The target is a type II toxin-antitoxin system RelE/ParE family toxin from an unclassified Ottowia.

Target sequence: MNSYRVSLAPEAQDDLERLFDFALDAGDEAFAHRVIDTLETAFQLLRTLPYSCRKAANGALGPLWRELVIPVGSTGYVALFRIVPPEHVQILALRHQRESDYR

Starting minibinder sequence: PRRPIVFDGPLTPAQVRVAELALQLQRVPPGSPEARRLHREEDELLEGEPSPLRDWAAEYRAERAAQ

All structures and binding effects here are model predictions, and experiments might show something different.

The first candidate carries the binder mutations A19S, S51A and L53V, which together seem, in the model, to hurt binding badly. In the starting design, A19 rests against target T48 and S51 donates a hydrogen bond to target E40. L53, in the binder's third helix, lies against target L39, E40 and F43. Alanine cannot make the serine's bond, and valine has less reach than leucine and is less suited to a helix. Either could matter, but the candidate has no reliable pose in which to check.

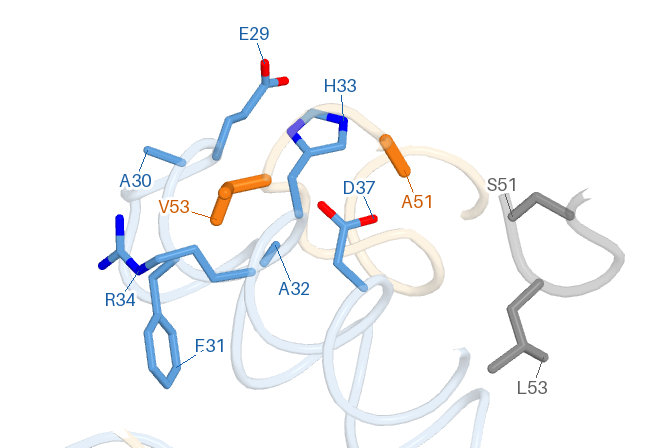
L53V and S51A, laid onto the earlier design's pose, with target residues E29 to R34 and D37; old side chains are gray, new ones orange and target residues blue. The close-ups each come from a single predicted structure, whose polar contacts are dashed; the description keeps to bonds found in a majority of the models.

The P50I, P52I variant is predicted to engage the target far less strongly than the starting design. These prolines, at the entrance to the third helix, only graze target E40 and Q44, yet without them the model finds no convincing placement for the binder. Proline restricts the backbone, so their role may be to hold the neighboring S51 and L53 in position.

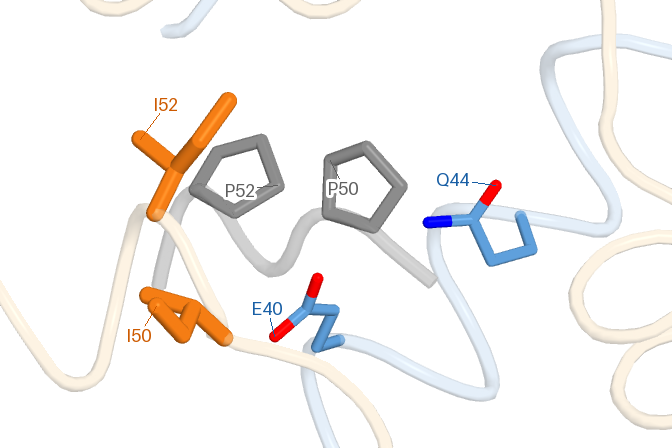
P50I and P52I with target E40 and Q44.

Swapping in I5F, Q15A and L23F is expected to leave a much weaker binder. I5 belongs to a short binder strand that pairs with a target strand, and its side chain touches target L8 and Q13. Phenylalanine keeps the backbone bond to L8 but trades Q13 for L16, while binder R2 and R3 lose their hydrogen bonds to target P10 and Q13. The larger ring may displace the binder's N-terminal segment. In the first helix, F23 adds target S52 to its contact with L49, and position 15 barely reaches the target either way.

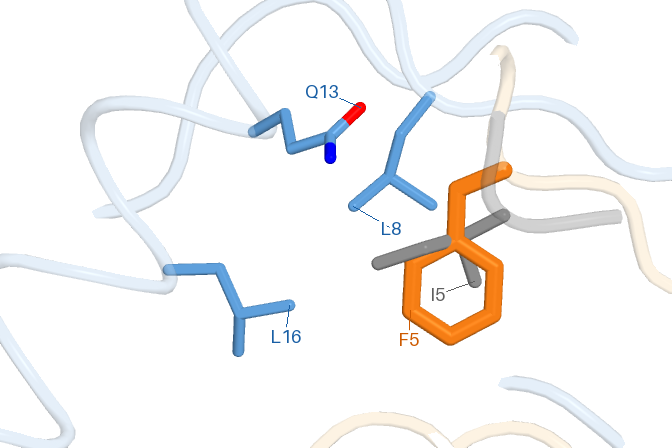
I5F with target L8, Q13 and L16.

Carrying I5R and L23V, the binder is probably far weaker than the starting design, according to the model. Arginine preserves the strand's backbone bond but gives up isoleucine's side-chain contacts with target L8 and Q13, and binder R2 and R3 also let go of Q13. The shorter valine scarcely reaches target L49. Both mutations remove nonpolar contact, and their shares of the loss cannot be separated.

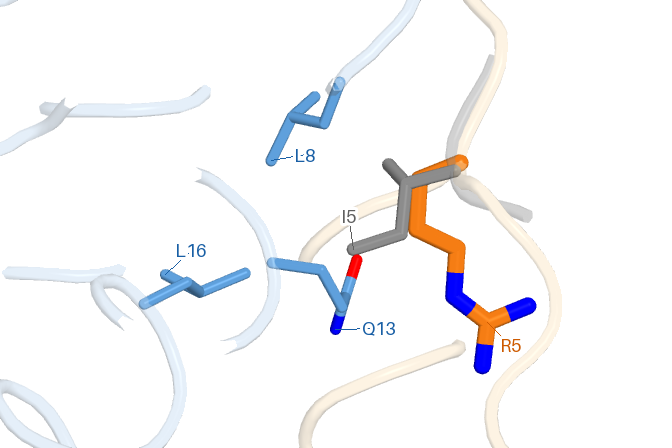
I5R with target L8, Q13 and L16.

Introduced together, R2E, V6E and G9R give a computed affinity that is compromised. Binder R2 forms salt bridges with target D14 and E17, whereas a glutamate, plausibly repelled by that acidic patch, makes no lasting contact. Binder position 6 shifts from target R5 to S7, and R9 keeps the backbone bond that glycine made to target R47. The starting design remains the best so far.

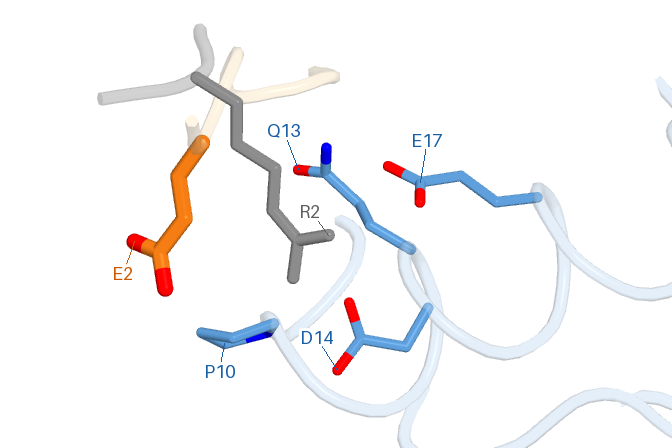
R2E with target P10, Q13, D14 and E17.

The pair V6F and Y60D appears to hurt predicted binding. Y60, in the third helix, lies across target E17, F20 and D21 and forms a hydrogen bond with D21. Aspartate retains only the F20 contact and brings a negative charge close to the target's carboxylates, a likely penalty. Binder R64 also loses its salt bridge to target D25. On the strand, F6 touches target S7 as well as R5, but its own effect is not isolated.

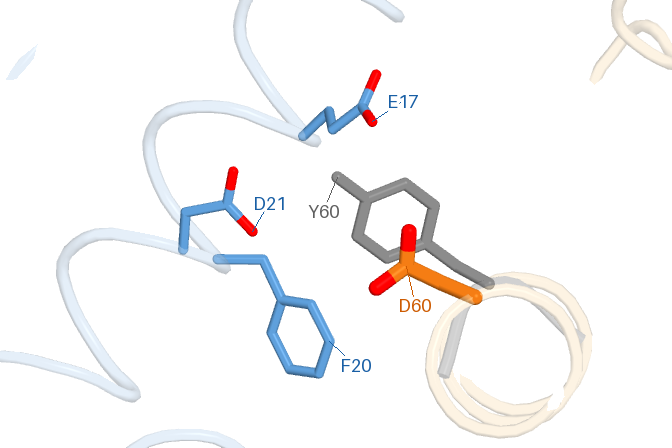
Y60D with target E17, F20 and D21.

The F7A, E42M variant engages the target more strongly in the model and becomes the best design so far. Binder F7 had contacts with target V6, E40, F43, Q44 and R47, while alanine keeps only the backbone bond to V6. In the second helix, methionine touches target T41 as glutamate did, and binder Q15 and L46 now reach target Q44. An uncharged side chain may suit the surface around T41 better. Since the mutations arrive together, it does not follow that removing the ring helps.

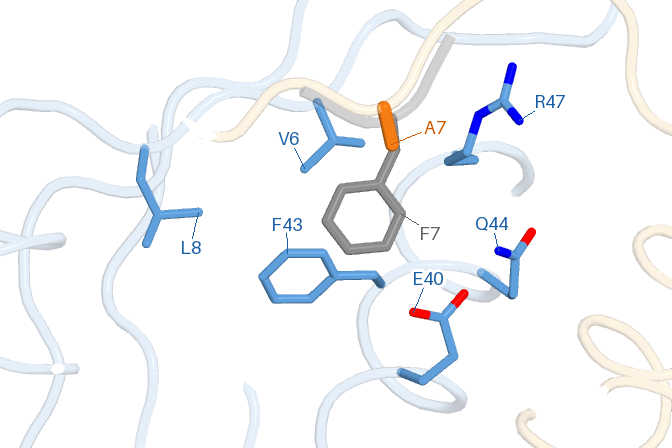
F7A with target V6, L8, E40, F43, Q44 and R47.

Swapping I5R and Y60S into this new best should leave an about equally good binder, by prediction. The arginine hardly touches target L8, and the serine keeps only target F20. Meanwhile binder R2 loses contacts, but R3 forms salt bridges with target D14 and E17. That substitution of one arginine for another may explain why I5R is tolerated here, although its earlier candidate fared so poorly. Neither mutation is kept.

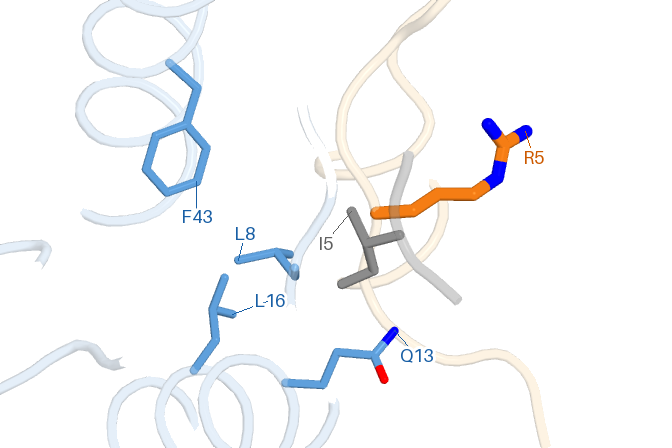
I5R with target L8, Q13, L16 and F43.

Carrying A7F, L11Y and Q26L, the binder is predicted to be weaker than the best design so far. The restored phenylalanine recovers its old contacts, Y11 adds target M1 to those leucine made, and L26 moves from target L45 to L49 and S52. Against these gains, backbone bonds from binder D8 to target R47 and from binder G9 to target S3 disappear. The tyrosine may disturb this loop. A longer list of side-chain contacts is evidently no guarantee of a better design.

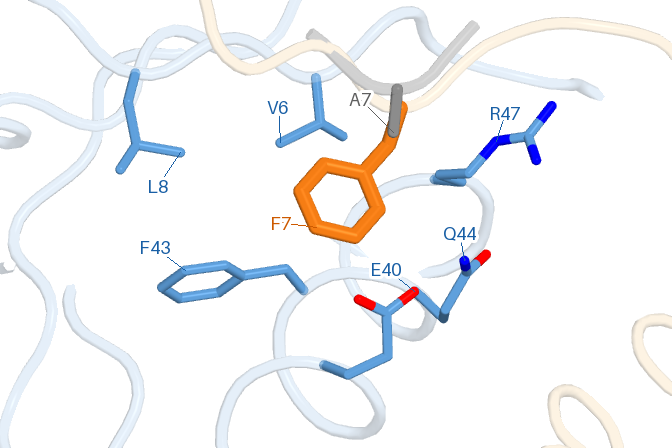
A7F with target V6, L8, E40, F43, Q44 and R47.

Introduced into the best design so far, R3S, V6A and A7G give a modelled affinity that is severely compromised. The backbone bond to target V6 passes from binder position 7 to position 6, a sign that the strand has slipped out of register. S3 barely meets target Q13, and binder R2 loses its hold on target P10, Q13 and D14. Valine favors strands and glycine is very flexible, so the mutations probably undermine the shape needed for pairing.

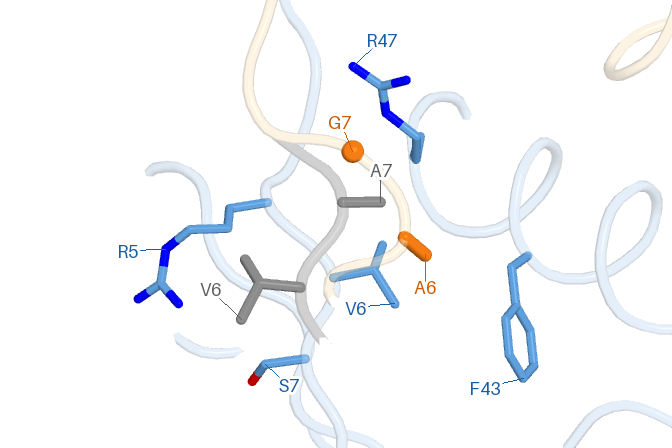
A7G and V6A with target R5, V6, S7, F43 and R47.

The combination A7F, Q26L and R61L seems to help binding in the model, and it becomes the best design so far. F7 again lies among target V6, E40, F43, Q44 and R47, and L26 touches target S52. At binder position 61, arginine's salt bridge to target E29 and hydrogen bond to H33 give way to leucine's contacts with F20 and L24, a nonpolar patch that plausibly suits it. The earlier candidate with A7F and Q26L had L11Y in place of R61L, so the difference points to a benefit from L61, a cost from Y11, or both. The design now differs from the start by Q26L, E42M and R61L.

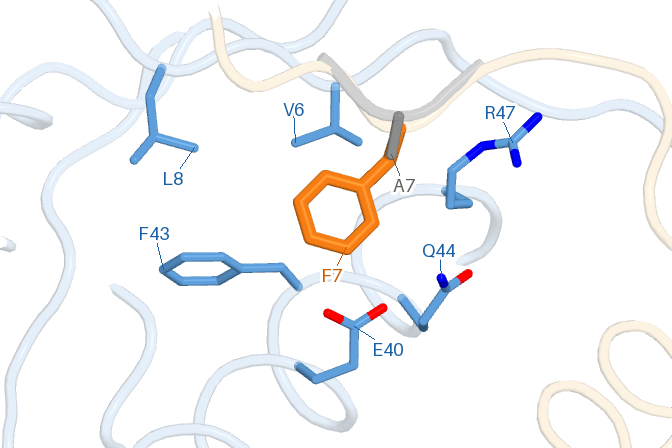
A7F with target V6, L8, E40, F43, Q44 and R47.

The F7E, M42T, S51Y variant is computed to engage the target far less strongly than the best design so far, and it has no dependable pose. F7E would put a negative charge beside target F43 and E40. M42T shortens a side chain that now spans target T41 and L45, and S51Y puts a bulky ring where a small hydroxyl bonds to E40. Any of these could be responsible.

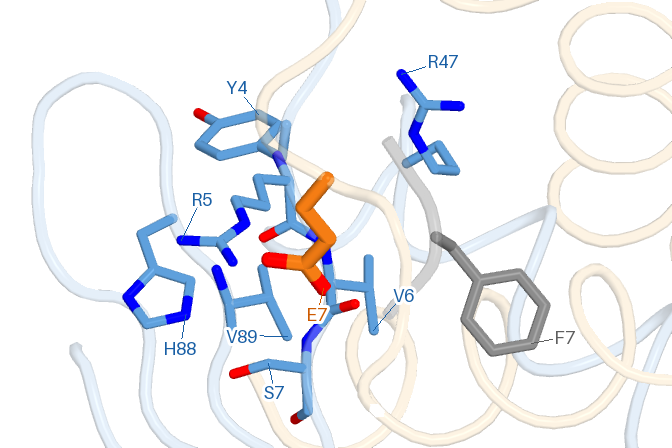
F7E, laid onto the earlier design's pose, with target Y4, R5, V6, S7, R47, H88 and V89.

Swapping in F7Y, L53K and Y60F is predicted to leave a much weaker binder, again without a trustworthy pose. Lysine would bring a charge to the place where leucine meets target L39 and F43, which could be costly. F7Y adds a hydroxyl at another site bordering F43, and Y60F removes the one that bonds to target D21. This candidate alone cannot distinguish among them.

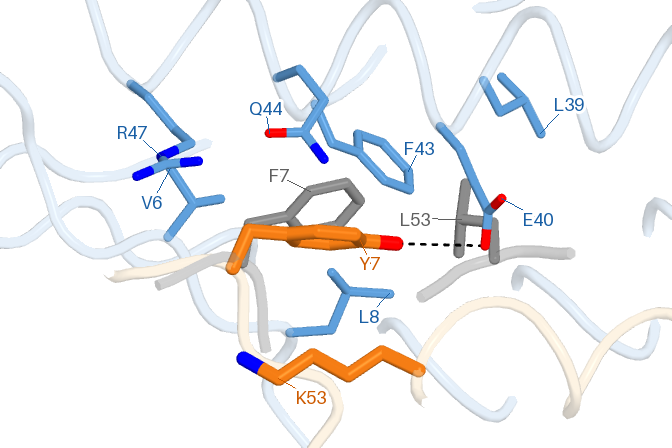
F7Y and L53K with target V6, L8, L39, E40, F43, Q44 and R47.

Carrying V18G and Y60F, the binder is probably no different in modelled affinity from the best design so far, which is retained. Binder V18 only brushed target L45, so glycine has little contact to lose. F60 still covers target E17, F20 and D21 without the hydrogen bond. The hydroxyl therefore looks dispensable, which shifts suspicion for the previous result toward F7Y or L53K.

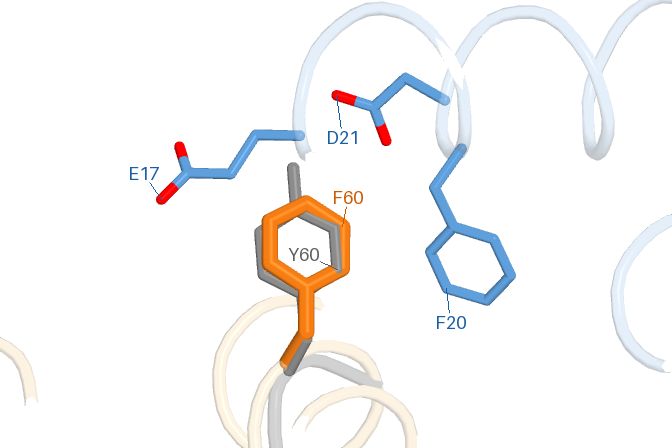
Y60F with target E17, F20 and D21.

Introduced together, V6F and M42S give a lower predicted affinity. As before, binder F6 touches target R5 and S7. Serine forms a hydrogen bond with target T41 but cannot reach L45 as methionine did, and binder L23 loses target L49. The new bond may be poor compensation for nonpolar contact. However, both candidates containing V6F have fallen short, so it may share the blame.

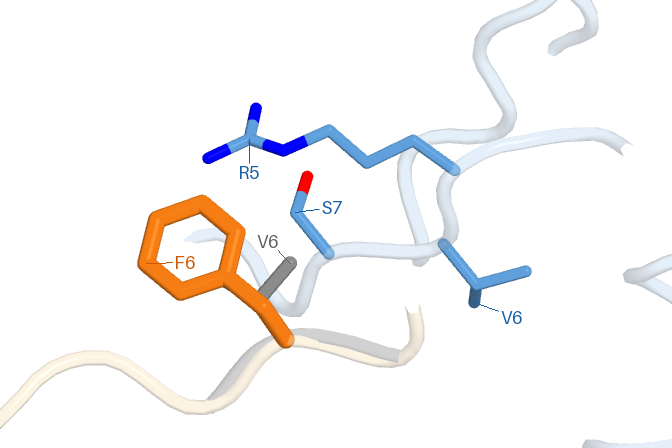
V6F with target R5, V6 and S7.

The set R2M, F7W and L11F seems not to matter for computed binding and is not carried forward. Tryptophan occupies much the same site as phenylalanine, losing target Q44 but adding a hydrogen bond to E40. F11 keeps leucine's contacts with target M1, S3 and R47. Methionine gives up the salt bridges to target D14 and E17, so either these contribute little or the other mutations offset their loss.

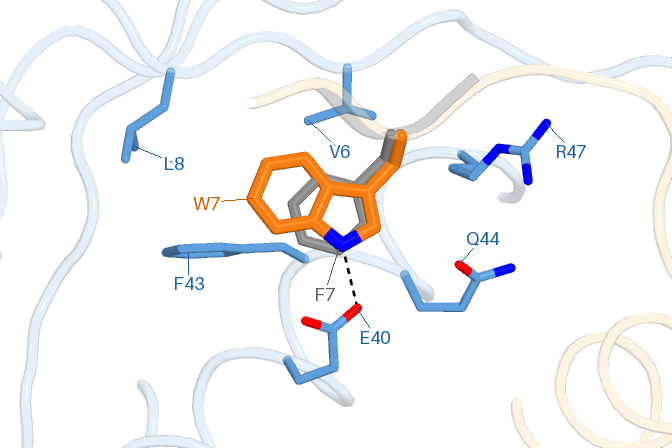
F7W with target V6, L8, E40, F43, Q44 and R47.

The L11R, D43S, Y60L variant is expected to engage the target about as strongly as the best design so far, which stays unchanged. R11 exchanges contacts with target M1 and R47 for hydrogen bonds to T48 and the backbone of N2. In the second helix, S43 loses aspartate's hydrogen bond to target T41. L60 keeps target E17 and F20 but not D21. The gains and losses may cancel, and an aromatic ring at position 60 appears unnecessary.

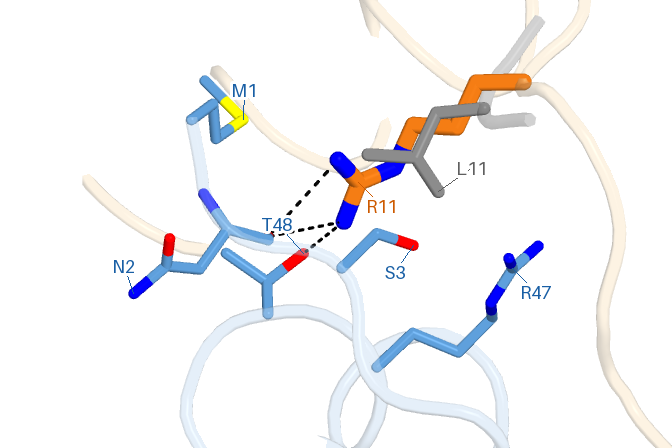
L11R with target M1, N2, S3, R47 and T48.

Swapping in L23I and L53I should leave the predicted binding about the same, and neither is adopted. I23 maintains the contact with target L49. I53 keeps target F43 and the backbone bond to E40, while trading L39 for I36. Candidates with valine or phenylalanine at 23, or valine or lysine at 53, fared much worse. Although they carried other mutations, the pattern suggests that both sites prefer an aliphatic side chain of leucine's size.

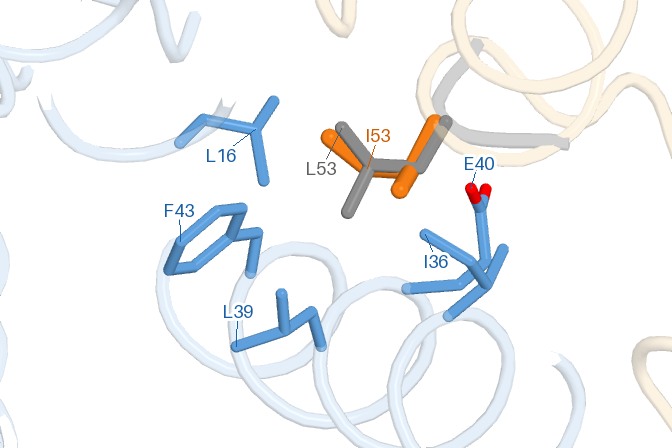
L53I with target L16, I36, L39, E40 and F43.

Carrying H39F, D43S and Y60R, the binder is probably stronger, by the model's estimate, and it replaces the best design so far. H39 made no persistent contact, whereas phenylalanine reaches from the second helix to target T38, T41, A42, I70 and P71, covering a largely nonpolar patch. R60 still lies against target E17 and F20 and adds salt bridges to E17 and D21, complementing the charges that aspartate probably opposed. S43 here preserves the hydrogen bond to target T41. F39 and R60 are both plausible sources of the gain, but neither is tested alone.

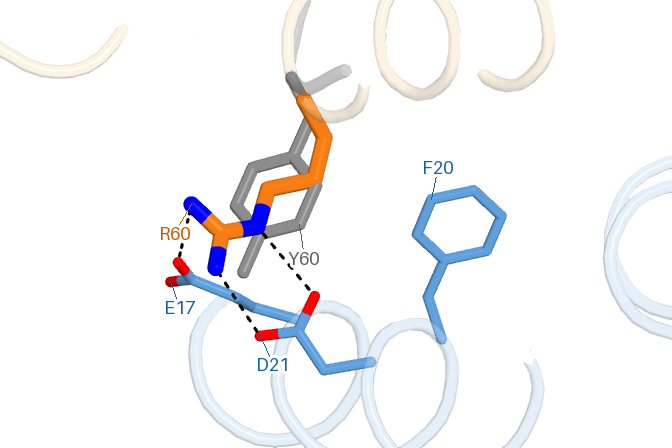
Y60R with target E17, F20 and D21.

This candidate is the best design overall. It combines Q26L, H39F, E42M, D43S, Y60R and R61L, has a confidently modelled interface, and is predicted to bind far better than the starting design.

Final sequence: PRRPIVFDGPLTPAQVRVAELALQLLRVPPGSPEARRLFREMSELLEGEPSPLRDWAAERLAERAAQ

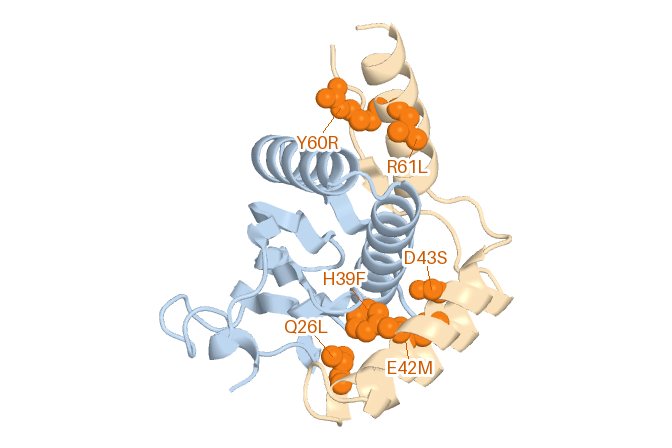
The final complex, with the target pale blue, the binder pale orange and the side chains that differ from the start as orange spheres.

The predictions favor a binder whose residues 5 to 7 pair in register with target V6 and L8. Isoleucine at 5 and valine at 6 serve well. Position 7 accommodates phenylalanine or tryptophan beside target F43, though alanine also appears in an improved design. Candidates with glycine, glutamate or tyrosine there fare poorly, always in the company of other mutations.

Along the helices, the model favors nonpolar side chains: leucine or isoleucine at 23 against target L49 and at 53 against F43, phenylalanine at 39 toward I70 and P71, and methionine at 42 across T41 and L45. The best design also places L26 near target L49 and S52, and W56, A57 and L61 around target F20. The turn comprising binder P50, S51 and P52, whose serine bonds to target E40, is best left intact.

Finally, target D14, E17, D21 and D25 form an acidic face that the best design meets with arginines at 2, 60 and 64. Neutral residues can be tolerated at 2 and 60, but the predictions argue against negative charge at either position, as they do against a charged residue at 53 or a loosened strand.